Researcher: The target is the heat shock protein HspQ from Kordiimonas: MAKIHIAQFAPGQIVKHTAFGYRALIFDVDATYSQSPEWYDIMAEGKPRKDRPWYHILVDGEDHTTYVAECNLEICHETDCFEHPMMDSLFDPAAHSVSDYAARFVVN

The starting binder is a nanobody: QVQLQESGGGLVQPGGSLRLSCAASGDTFIINLVGWYRQSPGKQRELVATILNNGRKIHVYSVKGRFTISRENAKNAWYLQMNSLKPEDTGVYYCHADLPFSPISWGQGTQVTVSS

Modelled complex:
């Protein structure tokens, strides 16, 4: 039986990658790892646990997205001037403040 | 590397429908998400719809309820069903594949024209 772990972060929240230091904007949350085994083998640096929350994120100042385990994310205190081509399409442009994007999830 | 090829564009009247197709080849295992962008004359390329590896579909507000993205993993293909087309939907439609820490892979584009 899988453990239930409450996600620490939510769609609309800006966070920072603990190892690489880039800022990220969360746009979806999985309760557990939901990509393919091949993606994990190739892309998941450090092989983070699959039975914890994983986050779909926009990378600040880039045009790509990625997928990051909760243990590799931390609170980011610098939340202004986030730039990503999908941002305005996924989030209300009038709510550029980080607090306006934040939401709580209960991850099942 | 991922290579992308669009098809299905054309000229339709307002209220009409089109179905766009994108075929992918190459290193498709590392794709994080796929989707469609469009570019109207004099404007920046904008997201239309995307589908995540977890199966979640995201459509931008202006096309929600009219357009539907879908994906066939076995064929490395995804589609955009466009219904109730409006003149403001006119533009070049690009399929895209997003690979982490790599430039976005784009197709060559297919023209969609909605005109009376």
């Amino acid at each position: 039986m899988a453990k239930i772990h409450i996600a620490q972060f939510a769609p609309g929240q800006i966070v920072k990658h603990t190892a690489f230091g880039y800022r990220a904007l969360i746009f979806d949350v999985d309760a557990t790892y939901s990509q393919s085994p091949e993606w994990y083998d190739i892309m998941a640096e450090g092989k983070p646990r699959k039975d914890r929350p994983w986050y779909h994120i926009l990378v600040d100042g880039e045009d790509h997205t990625t997928y990051v385990a909760e243990c590799n994310l931390e609170i980011c205190h610098e939340t202004d001037c986030f730039e990503h081509p999908m941002m305005d399409s996924l989030f209300d442009p009038a709510a550029h403040s980080v607090s306006d994007y934040a939401a709580r999830f209960v991850v099942n | 590397q991922v290579q992308l090829q669009e098809s299905g564009g054309g000229l339709v009247q307002p209220g009409g429908s089109l179905r766009l197709s994108c075929a992918a080849s190459g290193d498709t295992f590392i794709i994080n998400l796929v989707g469609w962008y469009r570019q109207s004359p004099g404007k920046q390329r904008e997201l239309v719809a995307t589908i995540l590896n977890n199966g979640r579909k995201i459509h931008v507000y202006s096309v929600k309820g009219r357009f539907t993205i879908s994906r066939e993993n076995a064929k490395n293909a995804w589609y955009l069903q466009m219904n109730s087309l409006k003149p403001e939907d006119t533009g070049v439609y690009y399929c895209h594949a997003d690979l982490p820490f790599s430039p976005i892979s784009w197709g060559q584009g297919t023209q969609v024209t909605v005109s009376s």

Where do they meet?

Modeller: The nanobody covers the target's strand residues F27, D28, H56, T65 and T66, helical residues including I42 and M43, and loop residues Q35, D63 and H64. Numbering is sequential along each chain, with no antibody scheme. However plausible they seem, the structures and binding effects here are all computed, not measured.

Researcher: The binder's F101, in CDR3, rests against target Y22 and makes a backbone hydrogen bond to H64. What does F101S do?

Modeller: It is predicted to be neutral. Serine keeps no steady contact with the target, so the ring's packing appears to contribute little. The lead keeps F101.

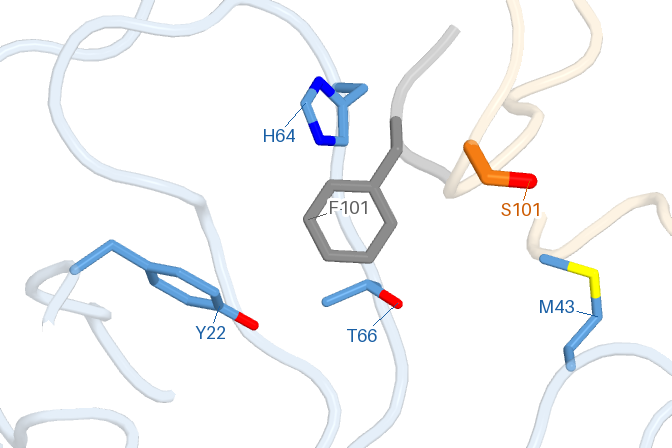
F101S is shown with target Y22, M43, H64 and T66, with the old side chain gray, the new one orange and target residues blue. The close-ups each come from a single predicted structure, whose polar contacts are dashed; the text follows the consensus of the predictions, so the two can differ.

Researcher: In CDR2, N53 hydrogen-bonds to target Q35, and R56 forms a salt bridge with target D28. What about N53L+R56N?

Modeller: That is a large predicted loss, and the design cannot be placed reliably on the target. Removing the positive charge beside D28 is a plausible cause, but the two mutations cannot be separated.

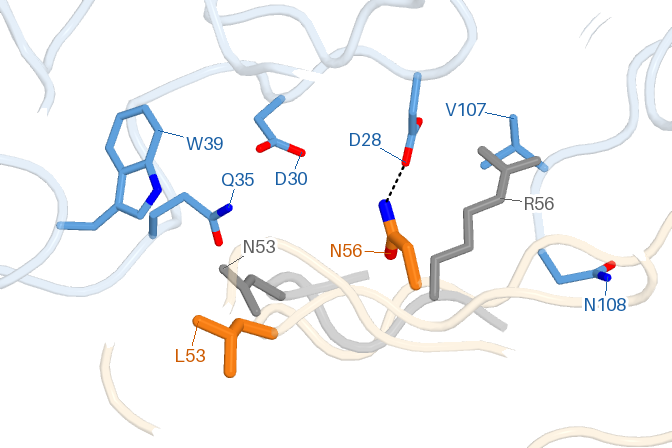
N53L+R56N is shown with target D28, D30, Q35, W39, V107 and N108.

Researcher: The binder's L99, in CDR3, only grazes target H64. How does L99T fare?

Modeller: The calculation sees essentially no change. Threonine brushes target H64 and T65, while binder F101 leaves target Y22. Position 99 probably lies too far out to matter much, and the current lead stays.

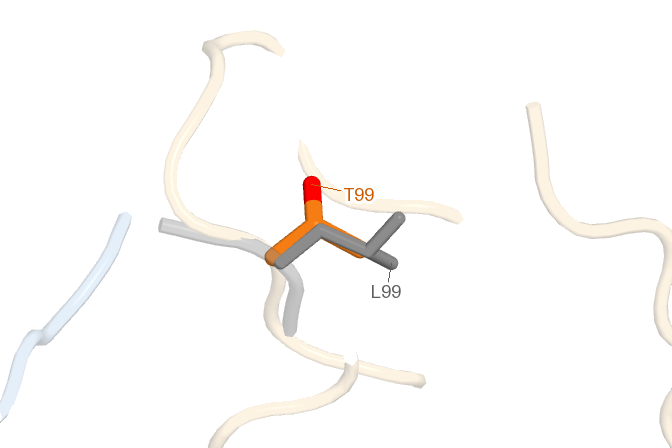
L99T is shown, with no target residue near enough to draw.

Researcher: Binder S102, in the same loop, makes only glancing contact with target D63 and H64. And S102R?

Modeller: It is predicted to be beneficial and becomes the current lead. Arginine still hardly reaches those residues, but the pose shifts: binder I30 gains a backbone hydrogen bond to target W39, and binder I58 leaves target L90. A positive charge may suit this acidic target, though the local contacts do not explain the gain.

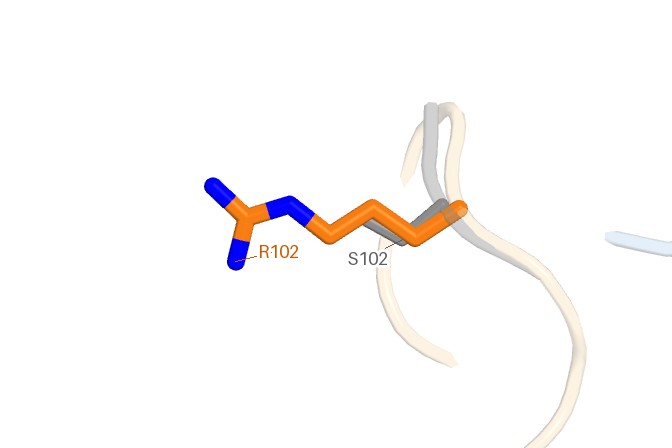
S102R is shown, with no target residue close enough to include.

Researcher: In CDR2, L52 nestles against target F27, D28 and H56. What happens with L52V?

Modeller: The calculation disfavors it. Valine retains only H56, and binder L33 also loses a contact with F27, although binder I58 regains target L90. One carbon shorter than leucine, valine seems unable to span this patch.

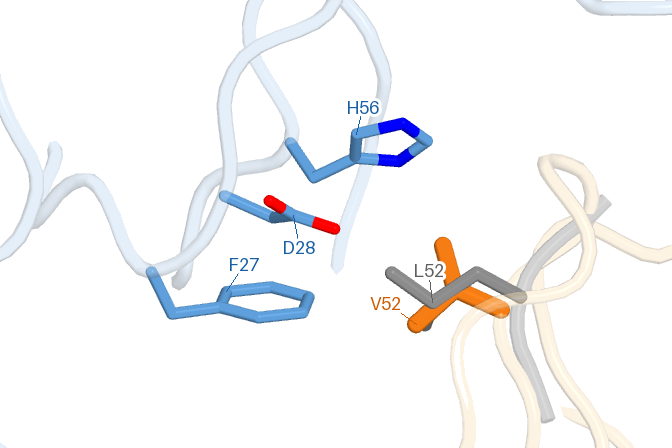
L52V is shown with target F27, D28 and H56.

Researcher: L52R+R56H changes both that leucine and the arginine paired with target D28. What is the result?

Modeller: It is computed to be strongly unfavorable, with no dependable pose. Arginine brings a charge to a spot that leucine fills by packing, and histidine, shorter and mostly uncharged, is a poor substitute in a salt bridge. Either could be responsible.

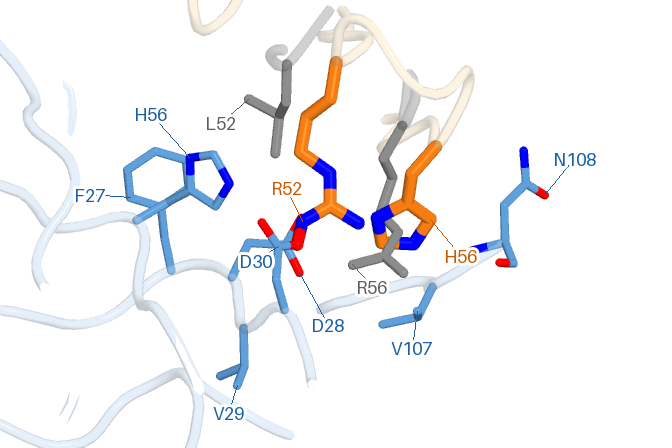
L52R+R56H is shown with target F27, D28, V29, D30, H56, V107 and N108.

Researcher: The binder's D98, in CDR3, lies against target H64 and T65, hydrogen-bonding to both the backbone and side chain of T65. What about D98S?

Modeller: That gives a predicted loss. Serine keeps both hydrogen bonds but gives up the packing, and binder N32 loses its bond to target Q35. Aspartate apparently supplies a fit, and perhaps a charge, that a small hydroxyl cannot.

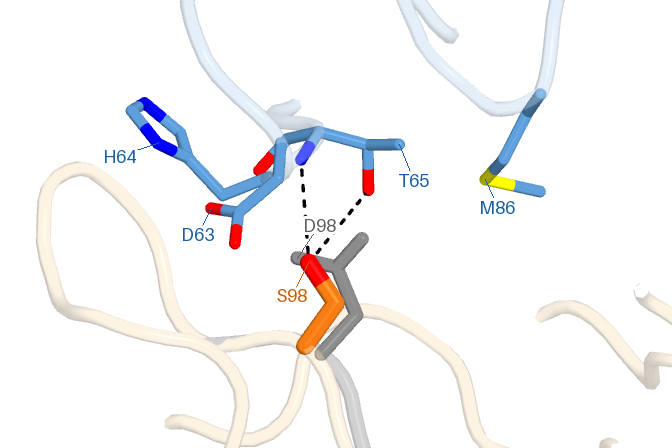
D98S is shown with target D63, H64, T65 and M86.

Researcher: Back at binder L52, which sits on target F27, D28 and H56, what does L52W do?

Modeller: It is predicted to be strongly deleterious, and no reliable binding mode emerges. The indole is probably too bulky for the space that leucine occupies. The current lead still carries only S102R.

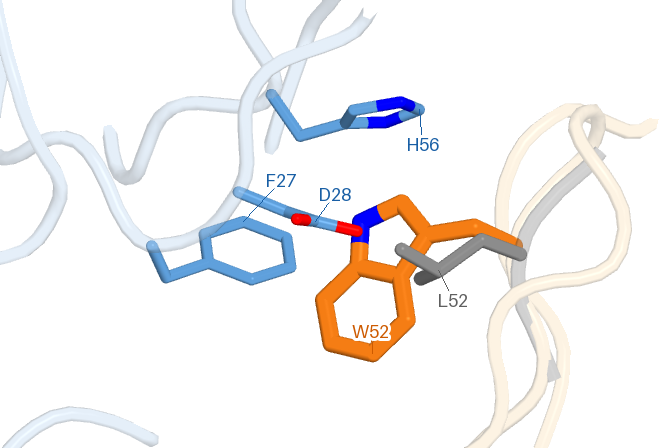
L52W, overlaid on the earlier design's pose, is shown with target F27, D28 and H56.

Researcher: N53G+L99I replaces the asparagine bonded to target Q35 and the leucine that skims target H64. How does it compare?

Modeller: The pair is favored by the calculation, and both join the current lead. G53 only brushes target S34 and Q35, and I99 stays peripheral. Binder N54 now packs against target S34 and H56, and binder F101 against target V59, while binder L33 loses target F27. Glycine may let CDR2 settle closer, though neither mutation can be credited alone. The hydrogen bond from position 53 is evidently dispensable.

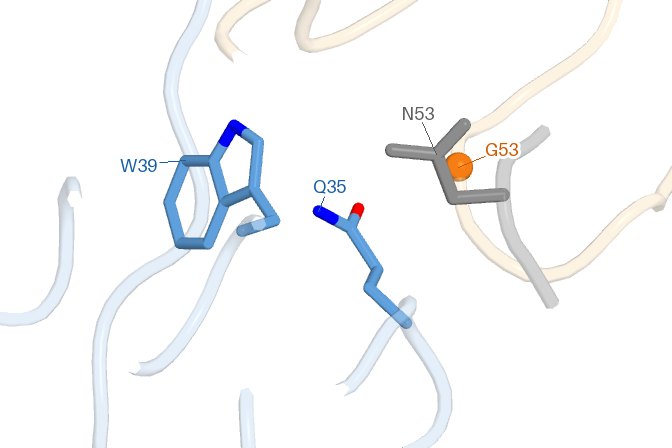
N53G is shown with target Q35 and W39.

Researcher: In CDR1, N32 hydrogen-bonds to target Q35 and T65 and leans on T66. What about N32T?

Modeller: A large loss is predicted. Threonine makes a backbone hydrogen bond to Q35 and a new bond to target W39, but loses T65 and T66, and binder F101 leaves target V59. Asparagine's amide can both donate and accept, and probably links two parts of the site that the shorter, branched threonine cannot.

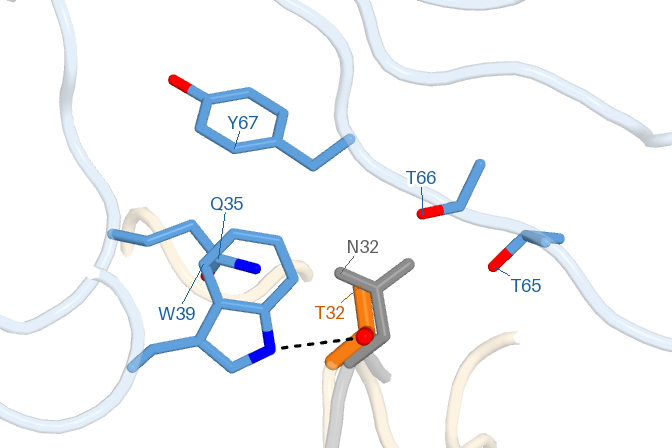
N32T is shown with target Q35, W39, T65, T66 and Y67.

Researcher: In the current lead, R56 forms salt bridges with target D28 and D30 and a hydrogen bond to the target's Y101, while D98 holds target T65. What does R56Y+D98Y give?

Modeller: The calculation strongly disfavors it and finds no trustworthy pose. Two charged side chains with specific partners become bulky neutral rings, which likely disrupts both sets of contacts. Their separate shares are unknown.

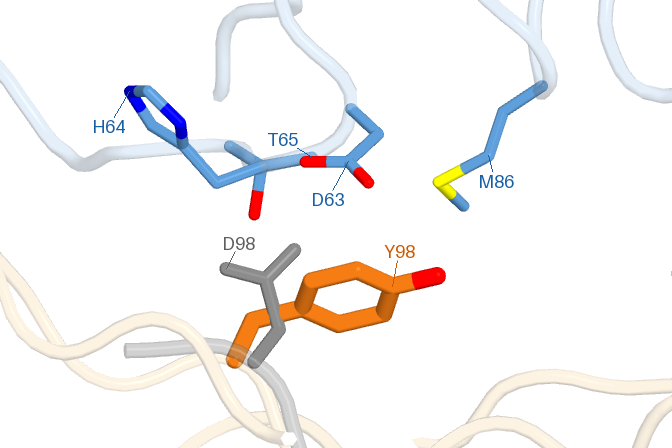
D98Y, overlaid on the earlier design's pose, is shown with target D63, H64, T65 and M86.

Researcher: Binder I30, in CDR1, packs against I42 and M43 on a target helix. And I30S?

Modeller: That is a predicted gain, and it is carried forward. Serine gives up I42, keeps M43 and makes a backbone hydrogen bond to target W39. Farther off, binder R56 meets target V107, and binder H59 hydrogen-bonds to target N108. The smaller side chain may let the nanobody seat better overall, outweighing the lost hydrophobic contact.

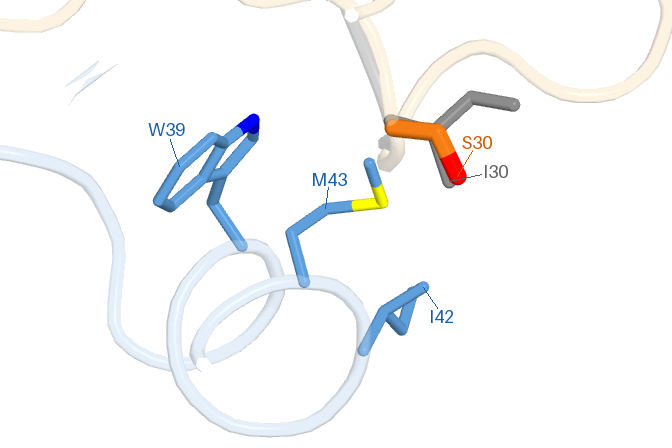
I30S is shown with target W39, I42 and M43.

Researcher: N32K+L52Q changes the asparagine linking target Q35 and T65, and the leucine on target F27, D28 and H56. How does that design do?

Modeller: It is computed to be highly unfavorable, and its placement is uncertain. Lysine is longer than asparagine and cannot accept a hydrogen bond, while glutamine makes a hydrophobic contact polar. Both positions are sensitive on their own, so either mutation might suffice.

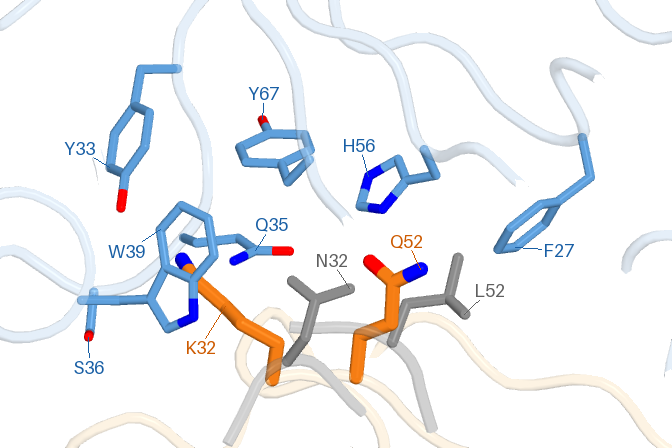
N32K+L52Q, overlaid on the earlier design's pose, is shown with target F27, Y33, Q35, S36, W39, H56 and Y67.

Researcher: The binder's P100, in CDR3, sits against target M43 and T66. What about P100T?

Modeller: It is predicted to be deleterious. Threonine keeps the T66 packing and adds hydrogen bonds to T66 and the T65 backbone, but loses M43. Proline's nonpolar ring and its restraint on the loop are probably worth more than new bonds that merely replace bonds to water.

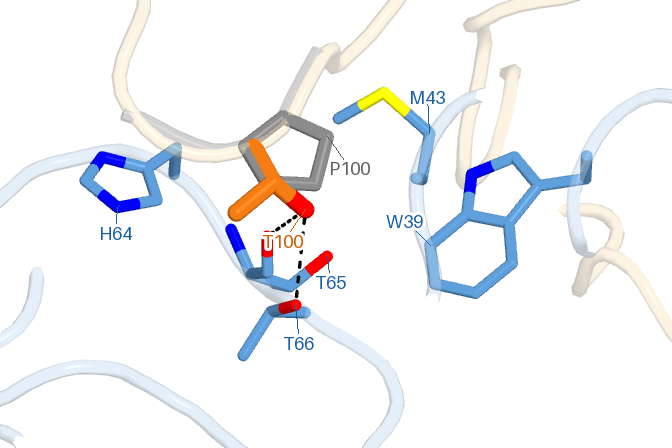
P100T is shown with target W39, M43, H64, T65 and T66.

Researcher: What does L52I do to the binder leucine's fit on target F27, D28 and H56?

Modeller: It is computed to be about neutral. Isoleucine keeps all three contacts, although binder H59 loses its bond to target N108. Matching leucine's size and hydrophobicity seems to be enough. The current lead keeps L52.

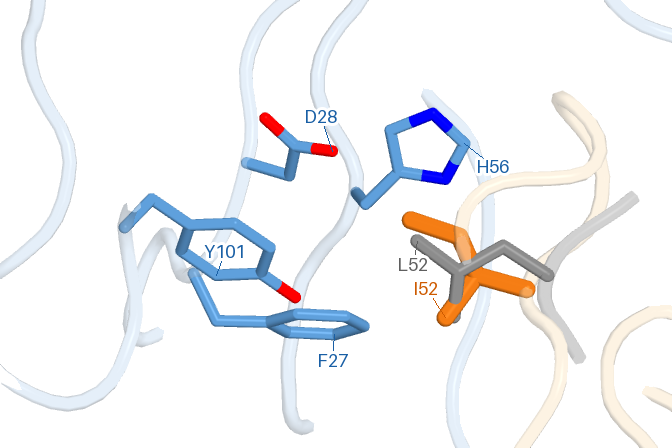
L52I is shown with the target's F27, D28, H56 and Y101.

Researcher: D98L replaces the binder aspartate that lies on target H64 and bonds twice to T65. What is the prediction?

Modeller: A large predicted loss, with no convincing pose. Leucine resembles aspartate in shape, but its side chain cannot hydrogen-bond, so it likely leaves the polar groups of T65 unsatisfied. This fits the milder loss with serine, which preserves those bonds.

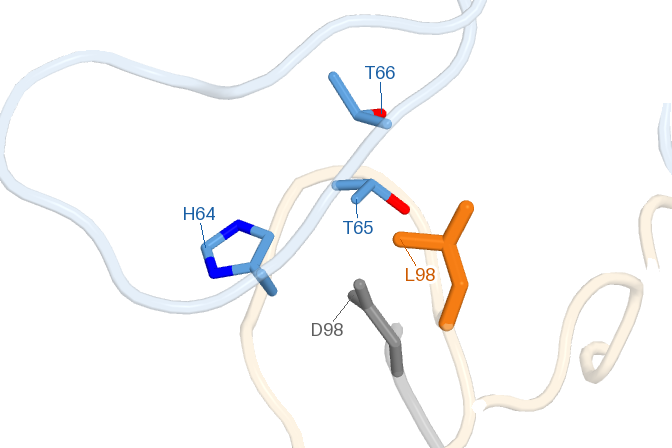
D98L is shown with target H64, T65 and T66.

Researcher: Which design is best overall?

Modeller: The one carrying I30S+N53G+L99I+S102R, a large predicted gain over the start, with a confidently modelled interface: QVQLQESGGGLVQPGGSLRLSCAASGDTFSINLVGWYRQSPGKQRELVATILGNGRKIHVYSVKGRFTISRENAKNAWYLQMNSLKPEDTGVYYCHADIPFRPISWGQGTQVTVSS

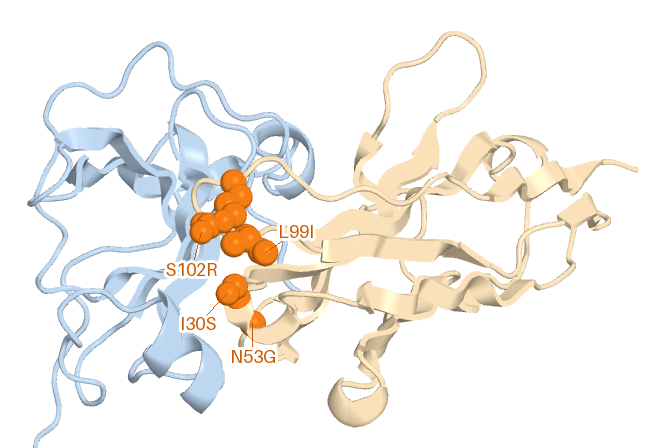
The final complex is shown with the target pale blue, the binder pale orange and the side chains that differ from the start as orange spheres.

Researcher: What does this target want from a binder?

Modeller: The predictions favor two polar anchors at target T65: asparagine at binder position 32, which also reaches Q35, and aspartate at 98. They favor leucine or isoleucine at 52, against target F27, D28 and H56, and proline at 100, against target M43 and T66. Arginine at 56 appears to suit target D28, though it is only ever replaced alongside another mutation. Binder N54 bonds to target D30 and H56, but its importance is untested.

Around that core, the calculation prefers serine at binder position 30, arginine at 102, and glycine at 53 paired with isoleucine at 99, while positions 99 and 101 each tolerate a small polar residue. It argues against shrinking or greatly enlarging residue 52, making 98 hydrophobic, or trading N32 or P100 for threonine, even when new hydrogen bonds appear.